A tryptophan sits in a loop of this target, a bacterial DUF1801 domain-containing protein, offering a broad aromatic face near several tyrosines. Our starting point against that surface is a helical minibinder of 63 residues. Every structure here comes from a model, and every effect on binding is a prediction from assessing those structures, with nothing measured.

Target: MAMKKSVESVSDYISAAPAWARPILRELRRVIRTAAPKAKESISYQMPYYALDGRVAYFGAYQAHCSFHWISSEDKREFSNVLAKARVVGSTLQIPKGEKVPTTLIRRIVQAHVRRNLAKKKK

Starting binder: MTVEEIEDANLTPEELGEAVVEYLEEQGMSEKEARRLVRRFKKMPIEDFMSELKKLEEYFEAQ

This is the structural model for those sequences.
């Protein structure tokens, strides 16, 4: 029986994920890193986490979907038309097994989070 | 403060933990009990953590 290790990096998280989830998680990672290249990547609350002057995003895999967190009230106002067509459950954008990553939407949301974080920093 | 407001507050992981402790204390939980519960929540994925917290909010509102 193999000993389960703590996940300490996003690379390790993705490697340990179910095979169906890995391409989705790799695409989420790529989109976030491209949209927020200065964000720090780490593991927090057992999930991939990104910060730049505040919270940028979490993502992860569950049994039947991958999740992108958090869709704020401001996101719902700014991206209302596009989010109405996405699978948003509460504050979570879900990407069911077998579905495409909504790359453009996620890029725009990440960029909005970075922009808002910078504005709240008050410099 | 509601759970939805905590989600919207753009909190770092550390700030989120402290905000939830404060929330639980406002509902009548001792600091010791609140911190023990939040330590347990930090060992689960964020989606599960927030789901459990929303269930607690519903419980408190029904009192």
């Amino acid at each position: 029986m193999a000993m389960k290790k703590s996940v300490e990096s996003v690379s390790d998280y993705i490697s340990a994920a179910p095979a169906w989830a890995r391409p989705i998680l790799r695409e989420l990672r790529r989109v976030i890193r491209t949209a927020a290249p200065k964000a720090k990547e780490s593991i927090s609350y057992q999930m991939p986490y990104y910060a730049l002057d505040g919270r940028v995003a979490y993502f992860g895999a569950y049994q039947a979907h991958c999740s992108f967190h958090w869709i704020s009230s401001e996101d719902k106002r700014e991206f209302s038309n596009v989010l109405a067509k996405a699978r948003v459950v509460g504050s979570t954008l879900q990407i069911p097994k077998g579905e495409k990553v909504p790359t453009t939407l996620i890029r725009r949301i990440v960029q909005a989070h970075v922009r808002r974080n910078l504005a709240k920093k008050k410099k | 403060m509601t759970v939805e407001e905590i989600e919207d507050a753009n909190l770092t992981p550390e700030e989120l933990g402290e905000a939830v402790v404060e929330y639980l204390e406002e509902q009548g939980m001792s600091e010791k009990e609140a911190r023990r519960l939040v330590r347990r929540f930090k060992k689960m994925p964020i989606e599960d953590f927030m789901s459990e917290l929303k269930k607690l909010e519903e419980y408190f509102e029904a009192q």

The tryptophan is the target's W70. The binder's I46, in helix 4, nestles against it and against target Y45, M47, Y58 and H69, while helix 1 and the following loop make hydrogen bonds nearby. Swaps always refer to the binder, and each candidate is built on and compared with the current lead, initially the starting design.

E7N + N10A + E47D is predicted to be damaging. In the lead, E7 rests on target W70 and hydrogen-bonds to S91, N10 bonds to target R55 and N117, and E47 reaches target Y62, H69 and S67. All three side chains get shorter, but the model cannot place the result reliably, so the new contacts are unknown.

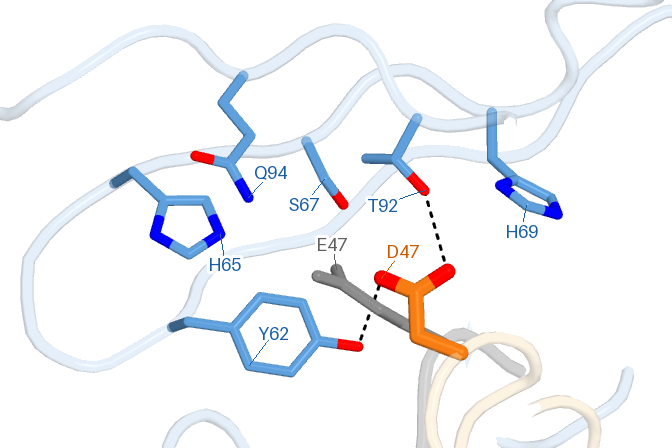
E47D near target Y62, S67 and H69, with the old side chain gray, the new one orange and target residues blue. Dashes in these pictures mark polar contacts in a single prediction; only those that persist from model to model count as bonds in the text.

E7N + N10A + M44L is also predicted to be damaging. Binder M44, in a loop, only grazes target Y45 and Q46. Again no trustworthy complex emerges, and suspicion falls on the two shared swaps without separating them.

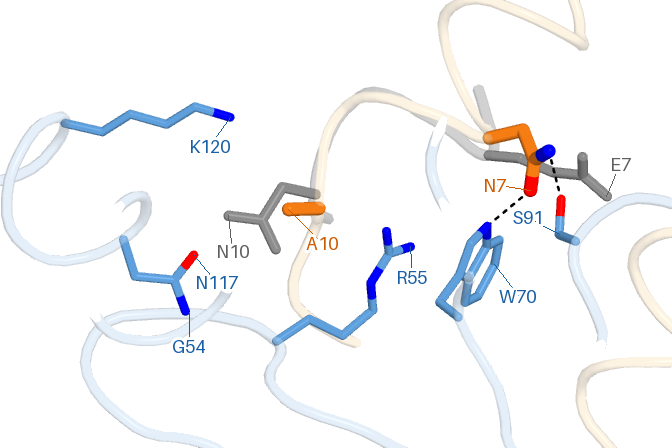
E7N and N10A among target R55, W70, S91 and N117.

For L16Y + P45F, the prediction is damaging. L16 in helix 2 leans on target Y45, and the loop residue P45 on target M47. Larger aromatics might crowd these spots, although the placement is too uncertain to tell.

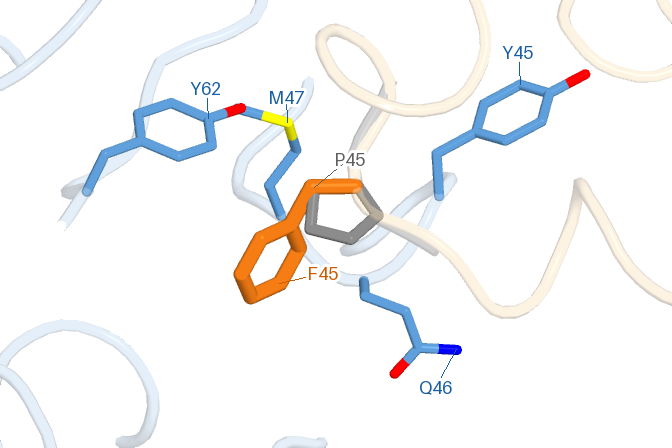
P45F beside target Y45, M47 and Y62.

L11M + E47D + F49R is predicted to be severely damaging. Binder L11 hardly meets target R55, but F49 in helix 4 lies against target Y45. Replacing that ring with a charged side chain is a plausible cost, though there is no dependable structure to check.

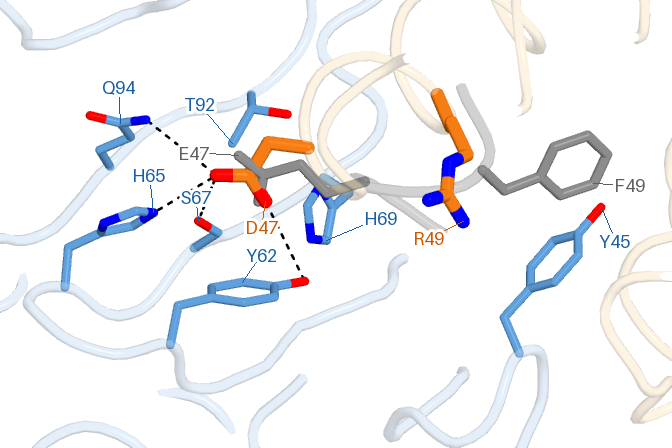
E47D and F49R with target Y45, Y62 and H69.

N10F + K42Y + D48E likewise comes out as severely damaging in the prediction. Phenylalanine cannot make N10's side-chain hydrogen bonds, tyrosine replaces the flexible helix 3 lysine against target Y45, and D48 only brushes target Y62. The binding arrangement is unresolved.

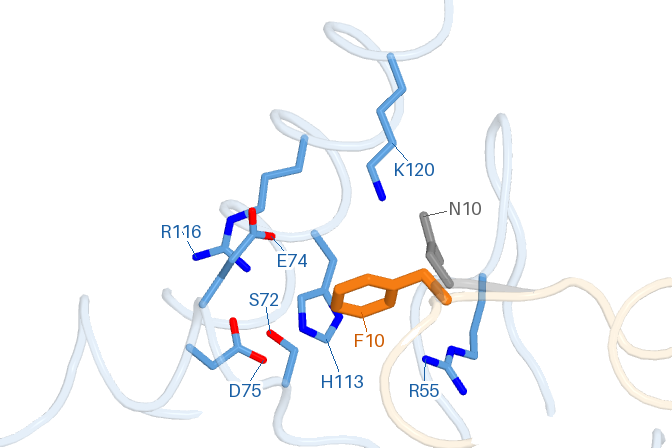
N10F near target R55, S72 and K120.

N10Y + K42Y is predicted to be damaging. Tyrosine can hydrogen-bond, but it is much bulkier than the asparagine by target R55 and N117. With no reliable fit, the trouble could be either ring.

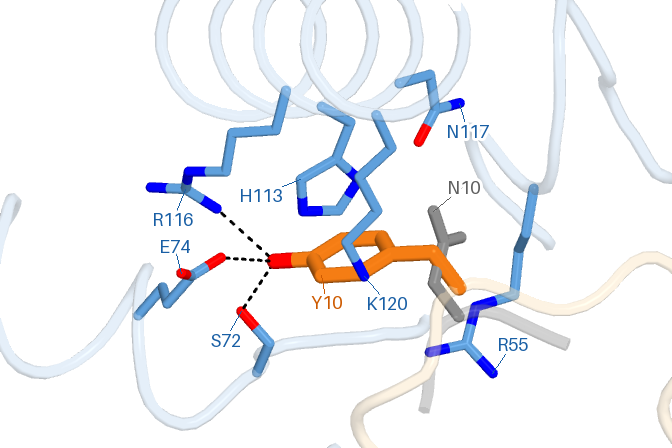
N10Y near target R55, N117 and K120.

The model predicts D8Q + L16S + I46M to be severely damaging. These swaps alter D8's hydrogen-bonding grip on target S73, shrink the leucine against target Y45, and make the central, branched isoleucine a flexible methionine. Any of them could explain why no convincing complex forms.

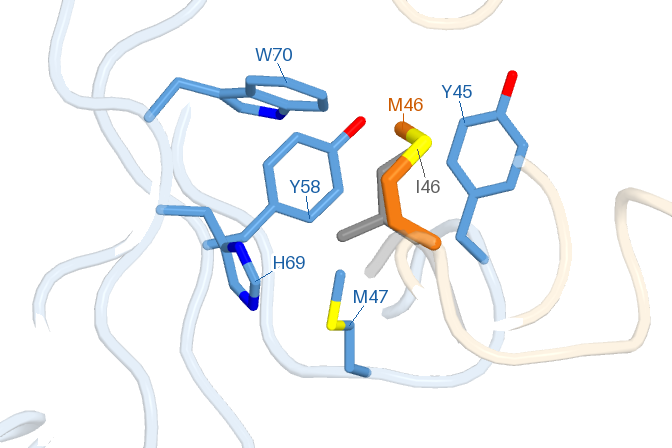
I46M among target Y45, M47, Y58, H69 and W70.

E7D + D8L + E47L is predicted to be severely damaging too. E7 has less reach toward target S91, and leucines replace the carboxylates that bond to target S73 and S67. Lost polar pairings are a reasonable guess, but the binder's position is uncertain.

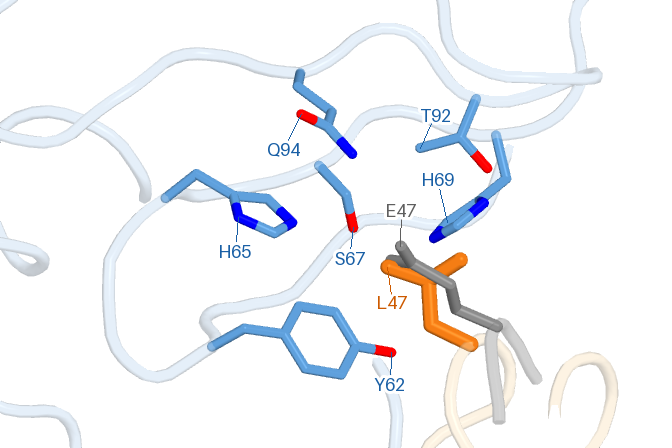
E47L beside target Y62, S67 and H69.

P45D + M50Q is predicted to be advantageous. Where proline touched only target M47, D45 also lies against target Y62 and hydrogen-bonds to it. Q50 keeps methionine's contact with target W70 and adds a hydrogen bond to S91, while binder E7 loses its own bond to that serine. Binder F49 now reaches W70 as well, though P13 loses its hold on target S44 and Y45. Both swaps seem to add a polar partner without giving up packing, and together they enter the current lead.

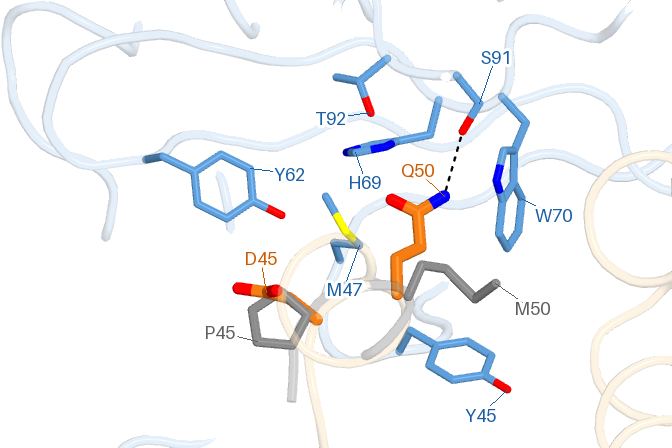
P45D and M50Q with target M47, Y62, W70 and S91.

E7V + M44K is predicted to be severely damaging. Valine shortens the side chain lying on target W70, and lysine brings a charge to the fringe by target Y45 and Q46. No firm placement shows which matters.

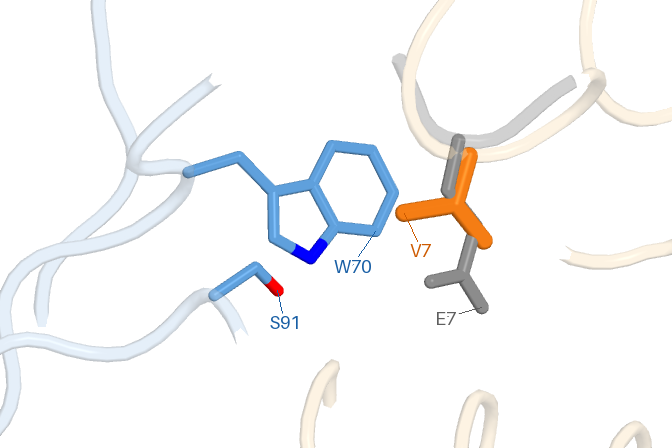
E7V next to target W70 and S91.

The prediction for E7N + N10A + D45P is severely damaging. Two polar side chains shrink, and the returning proline cannot supply D45's hydrogen bond to target Y62. The model again fails to settle on a complex.

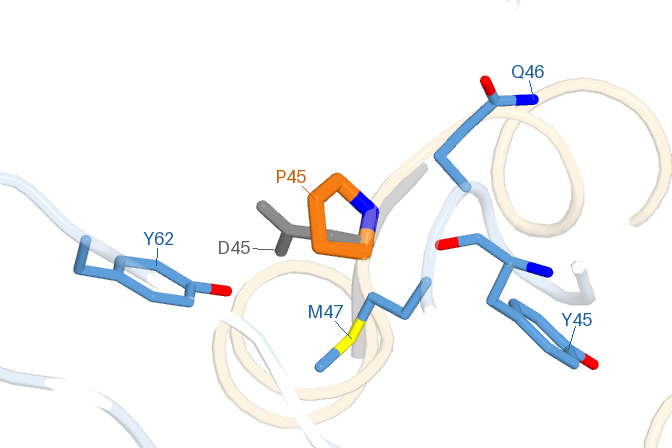
D45P near target Y45, M47 and Y62.

N10A + E22D + M44L is predicted to be advantageous. A10 gives up asparagine's bonding to target N117 but holds target R55 backbone to backbone, which needs no polar side chain. Position 22 has no lasting target contact before or after, L44 stays as peripheral as methionine, and binder K42 leaves target Y45. The contacts do not readily explain the gain. All three swaps join the current lead, and E7N becomes the likelier culprit in the earlier candidates containing N10A.

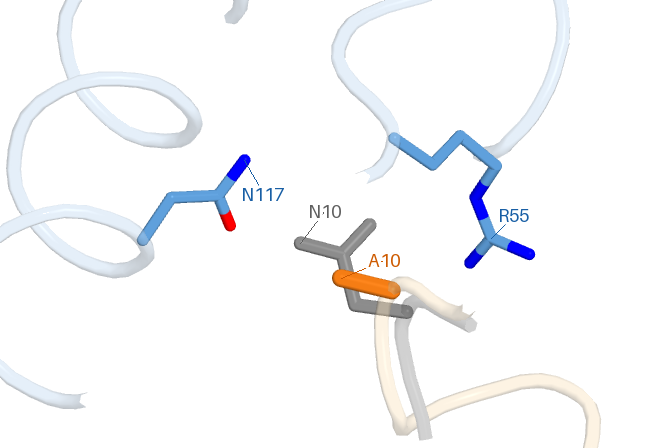
N10A beside target R55 and N117.

E47D + Q50F is predicted to be severely damaging. D47 still touches target H69 but loses glutamate's bonds to target Y62 and H65. F50 stays on target W70 yet cannot bond to S91. Binder L16 and F49 also leave W70, and I46 leaves H69, suggesting a disturbed center that new contacts around target G54, R55 and Y45 do not offset.

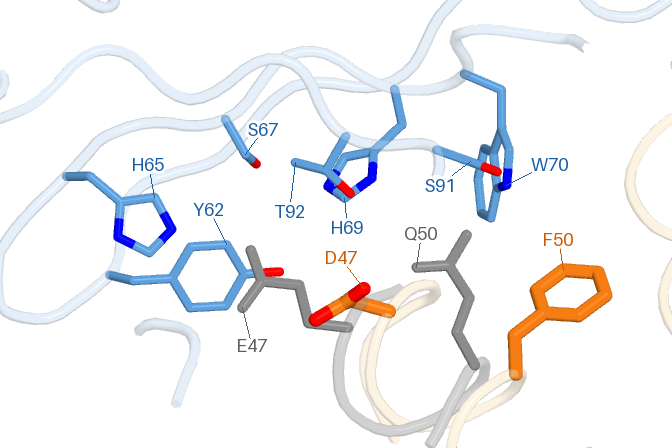
E47D and Q50F with target Y62, H69, W70 and S91.

E7N + D45P + E47D is also predicted to be severely damaging. It alters both acidic residues that meet target Y62, along with the helix 1 residue whose backbone bonds to target R55. No credible structure results.

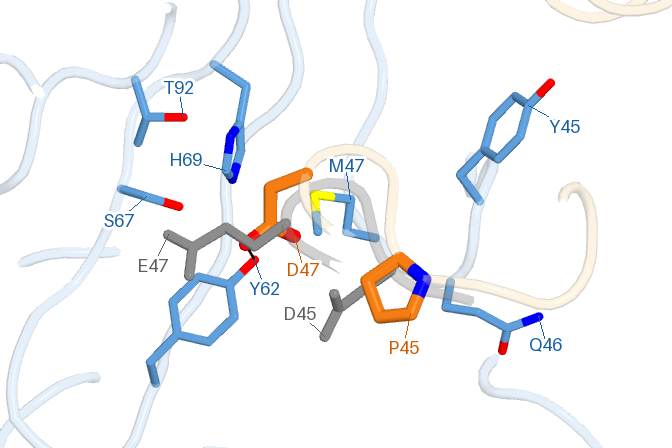
E47D and D45P near target M47, Y62 and H69.

With E7N + D45P + Q50F, the predicted effect is severely damaging. The new side chains at 45 and 50 cannot hydrogen-bond to target Y62 and S91, which may be why the binder finds no definite seat.

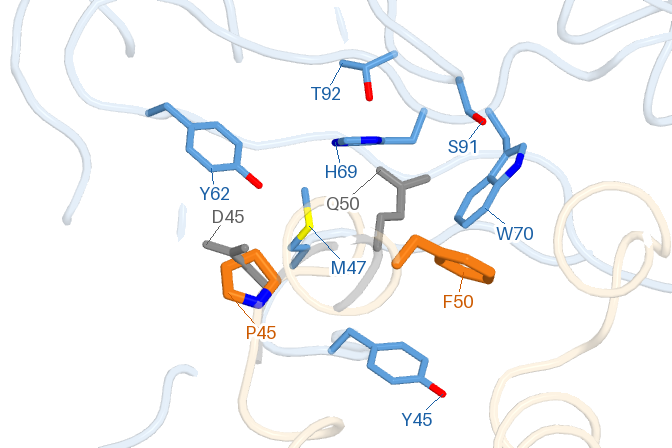
D45P and Q50F with target Y62, W70 and S91.

E7N + D45P is predicted to be severely damaging as well, and leaves the placement in doubt. This pair therefore suffices for a large loss even with binder E47 and Q50 intact.

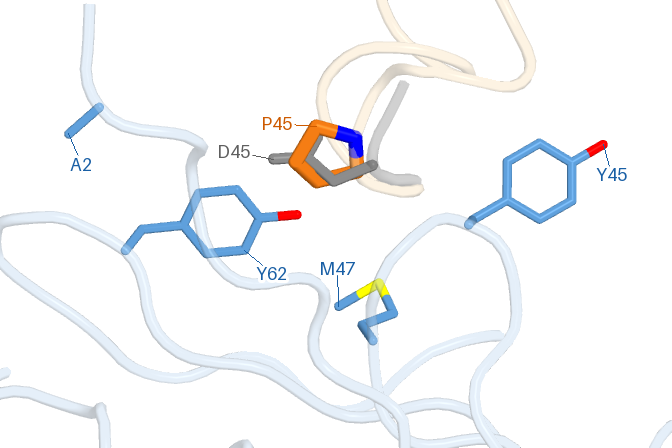
D45P beside target Y45, M47 and Y62.

L44M + E47D is predicted to be advantageous. The restored methionine still only skims target Y45 and Q46. D47 stays against target Y62 but drops glutamate's hydrogen bonds and its contact with H69. Elsewhere, binder K42 returns to target Y45 and the backbone of A9 bonds to target K120, so the benefit may be indirect. Both swaps pass into the current lead. Since aspartate can work here, Q50F looks the likelier problem in E47D + Q50F.

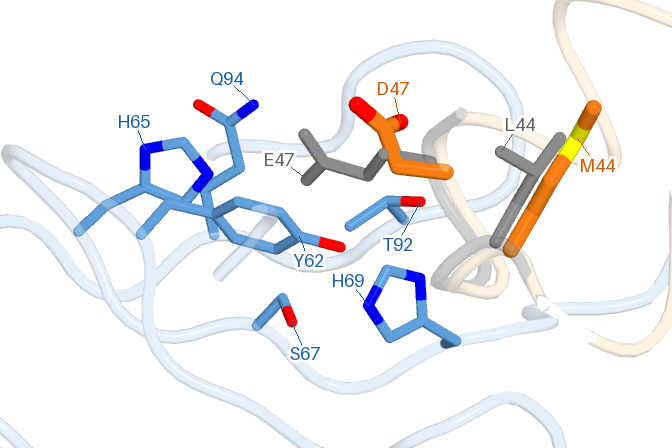
E47D and L44M, with target Y62, H65 and H69.

On this new background, E7N + D45P is again predicted to be severely damaging. It replaces the glutamate resting on target W70 and the aspartate bonded to target Y62, and the model offers no secure arrangement.

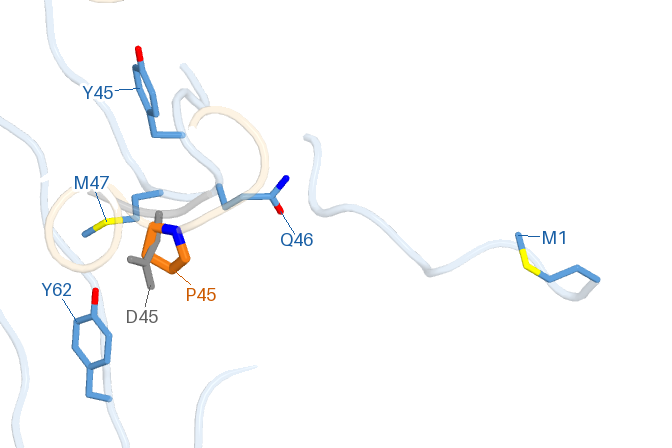
D45P with target Q46, M47 and Y62.

D45P + Q50F is predicted to be severely damaging. P45 keeps target M47 but loses Y62, and F50 keeps target W70 but loses the S91 bond. As in E47D + Q50F, binder I46 leaves target H69 and F49 leaves W70, which hints that a bulky ring at 50 unsettles its neighbors. Added contacts with target R55 and Y45 do not compensate.

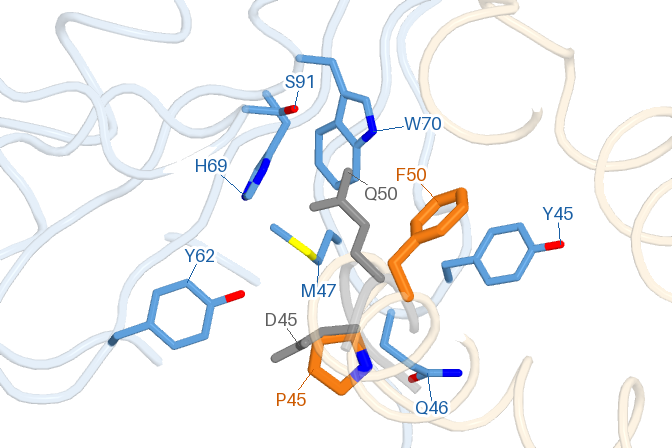
D45P and Q50F among target M47, Y62, W70 and S91.

The best design overall carries N10A + E22D + P45D + E47D + M50Q. It is predicted to be much better than the start, with a confidently modelled interface.

Final binder: MTVEEIEDAALTPEELGEAVVDYLEEQGMSEKEARRLVRRFKKMDIDDFQSELKKLEEYFEAQ

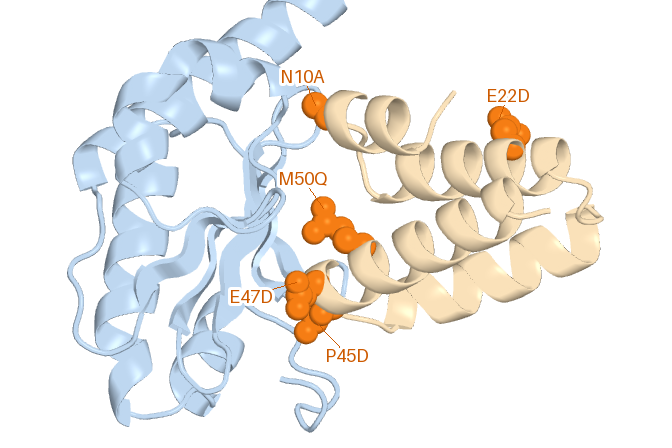
The final complex, with the target pale blue, the binder pale orange and side chains that differ from the start as orange spheres.

The predictions favor a hydrophobic center with well-placed polar partners around it. Binder I46 fills the aromatic patch, while L16 and F49 span target Y45 and W70, though none was tested alone. Position 45 appears to suit an aspartate that bonds to target Y62, and position 50 a glutamine that both lies on target W70 and bonds to S91. In helix 1, the favored design keeps E7 against target W70 and D8 bonded to target S73. Small side chains can serve at 10, where the backbone holds target R55, and at 47, beside target Y62.

The predictions disfavor replacing E7, returning to proline at 45, and adding aromatic bulk at 10, 42 or 50. Each of those swaps was tried only in combination, so the warnings are inferences.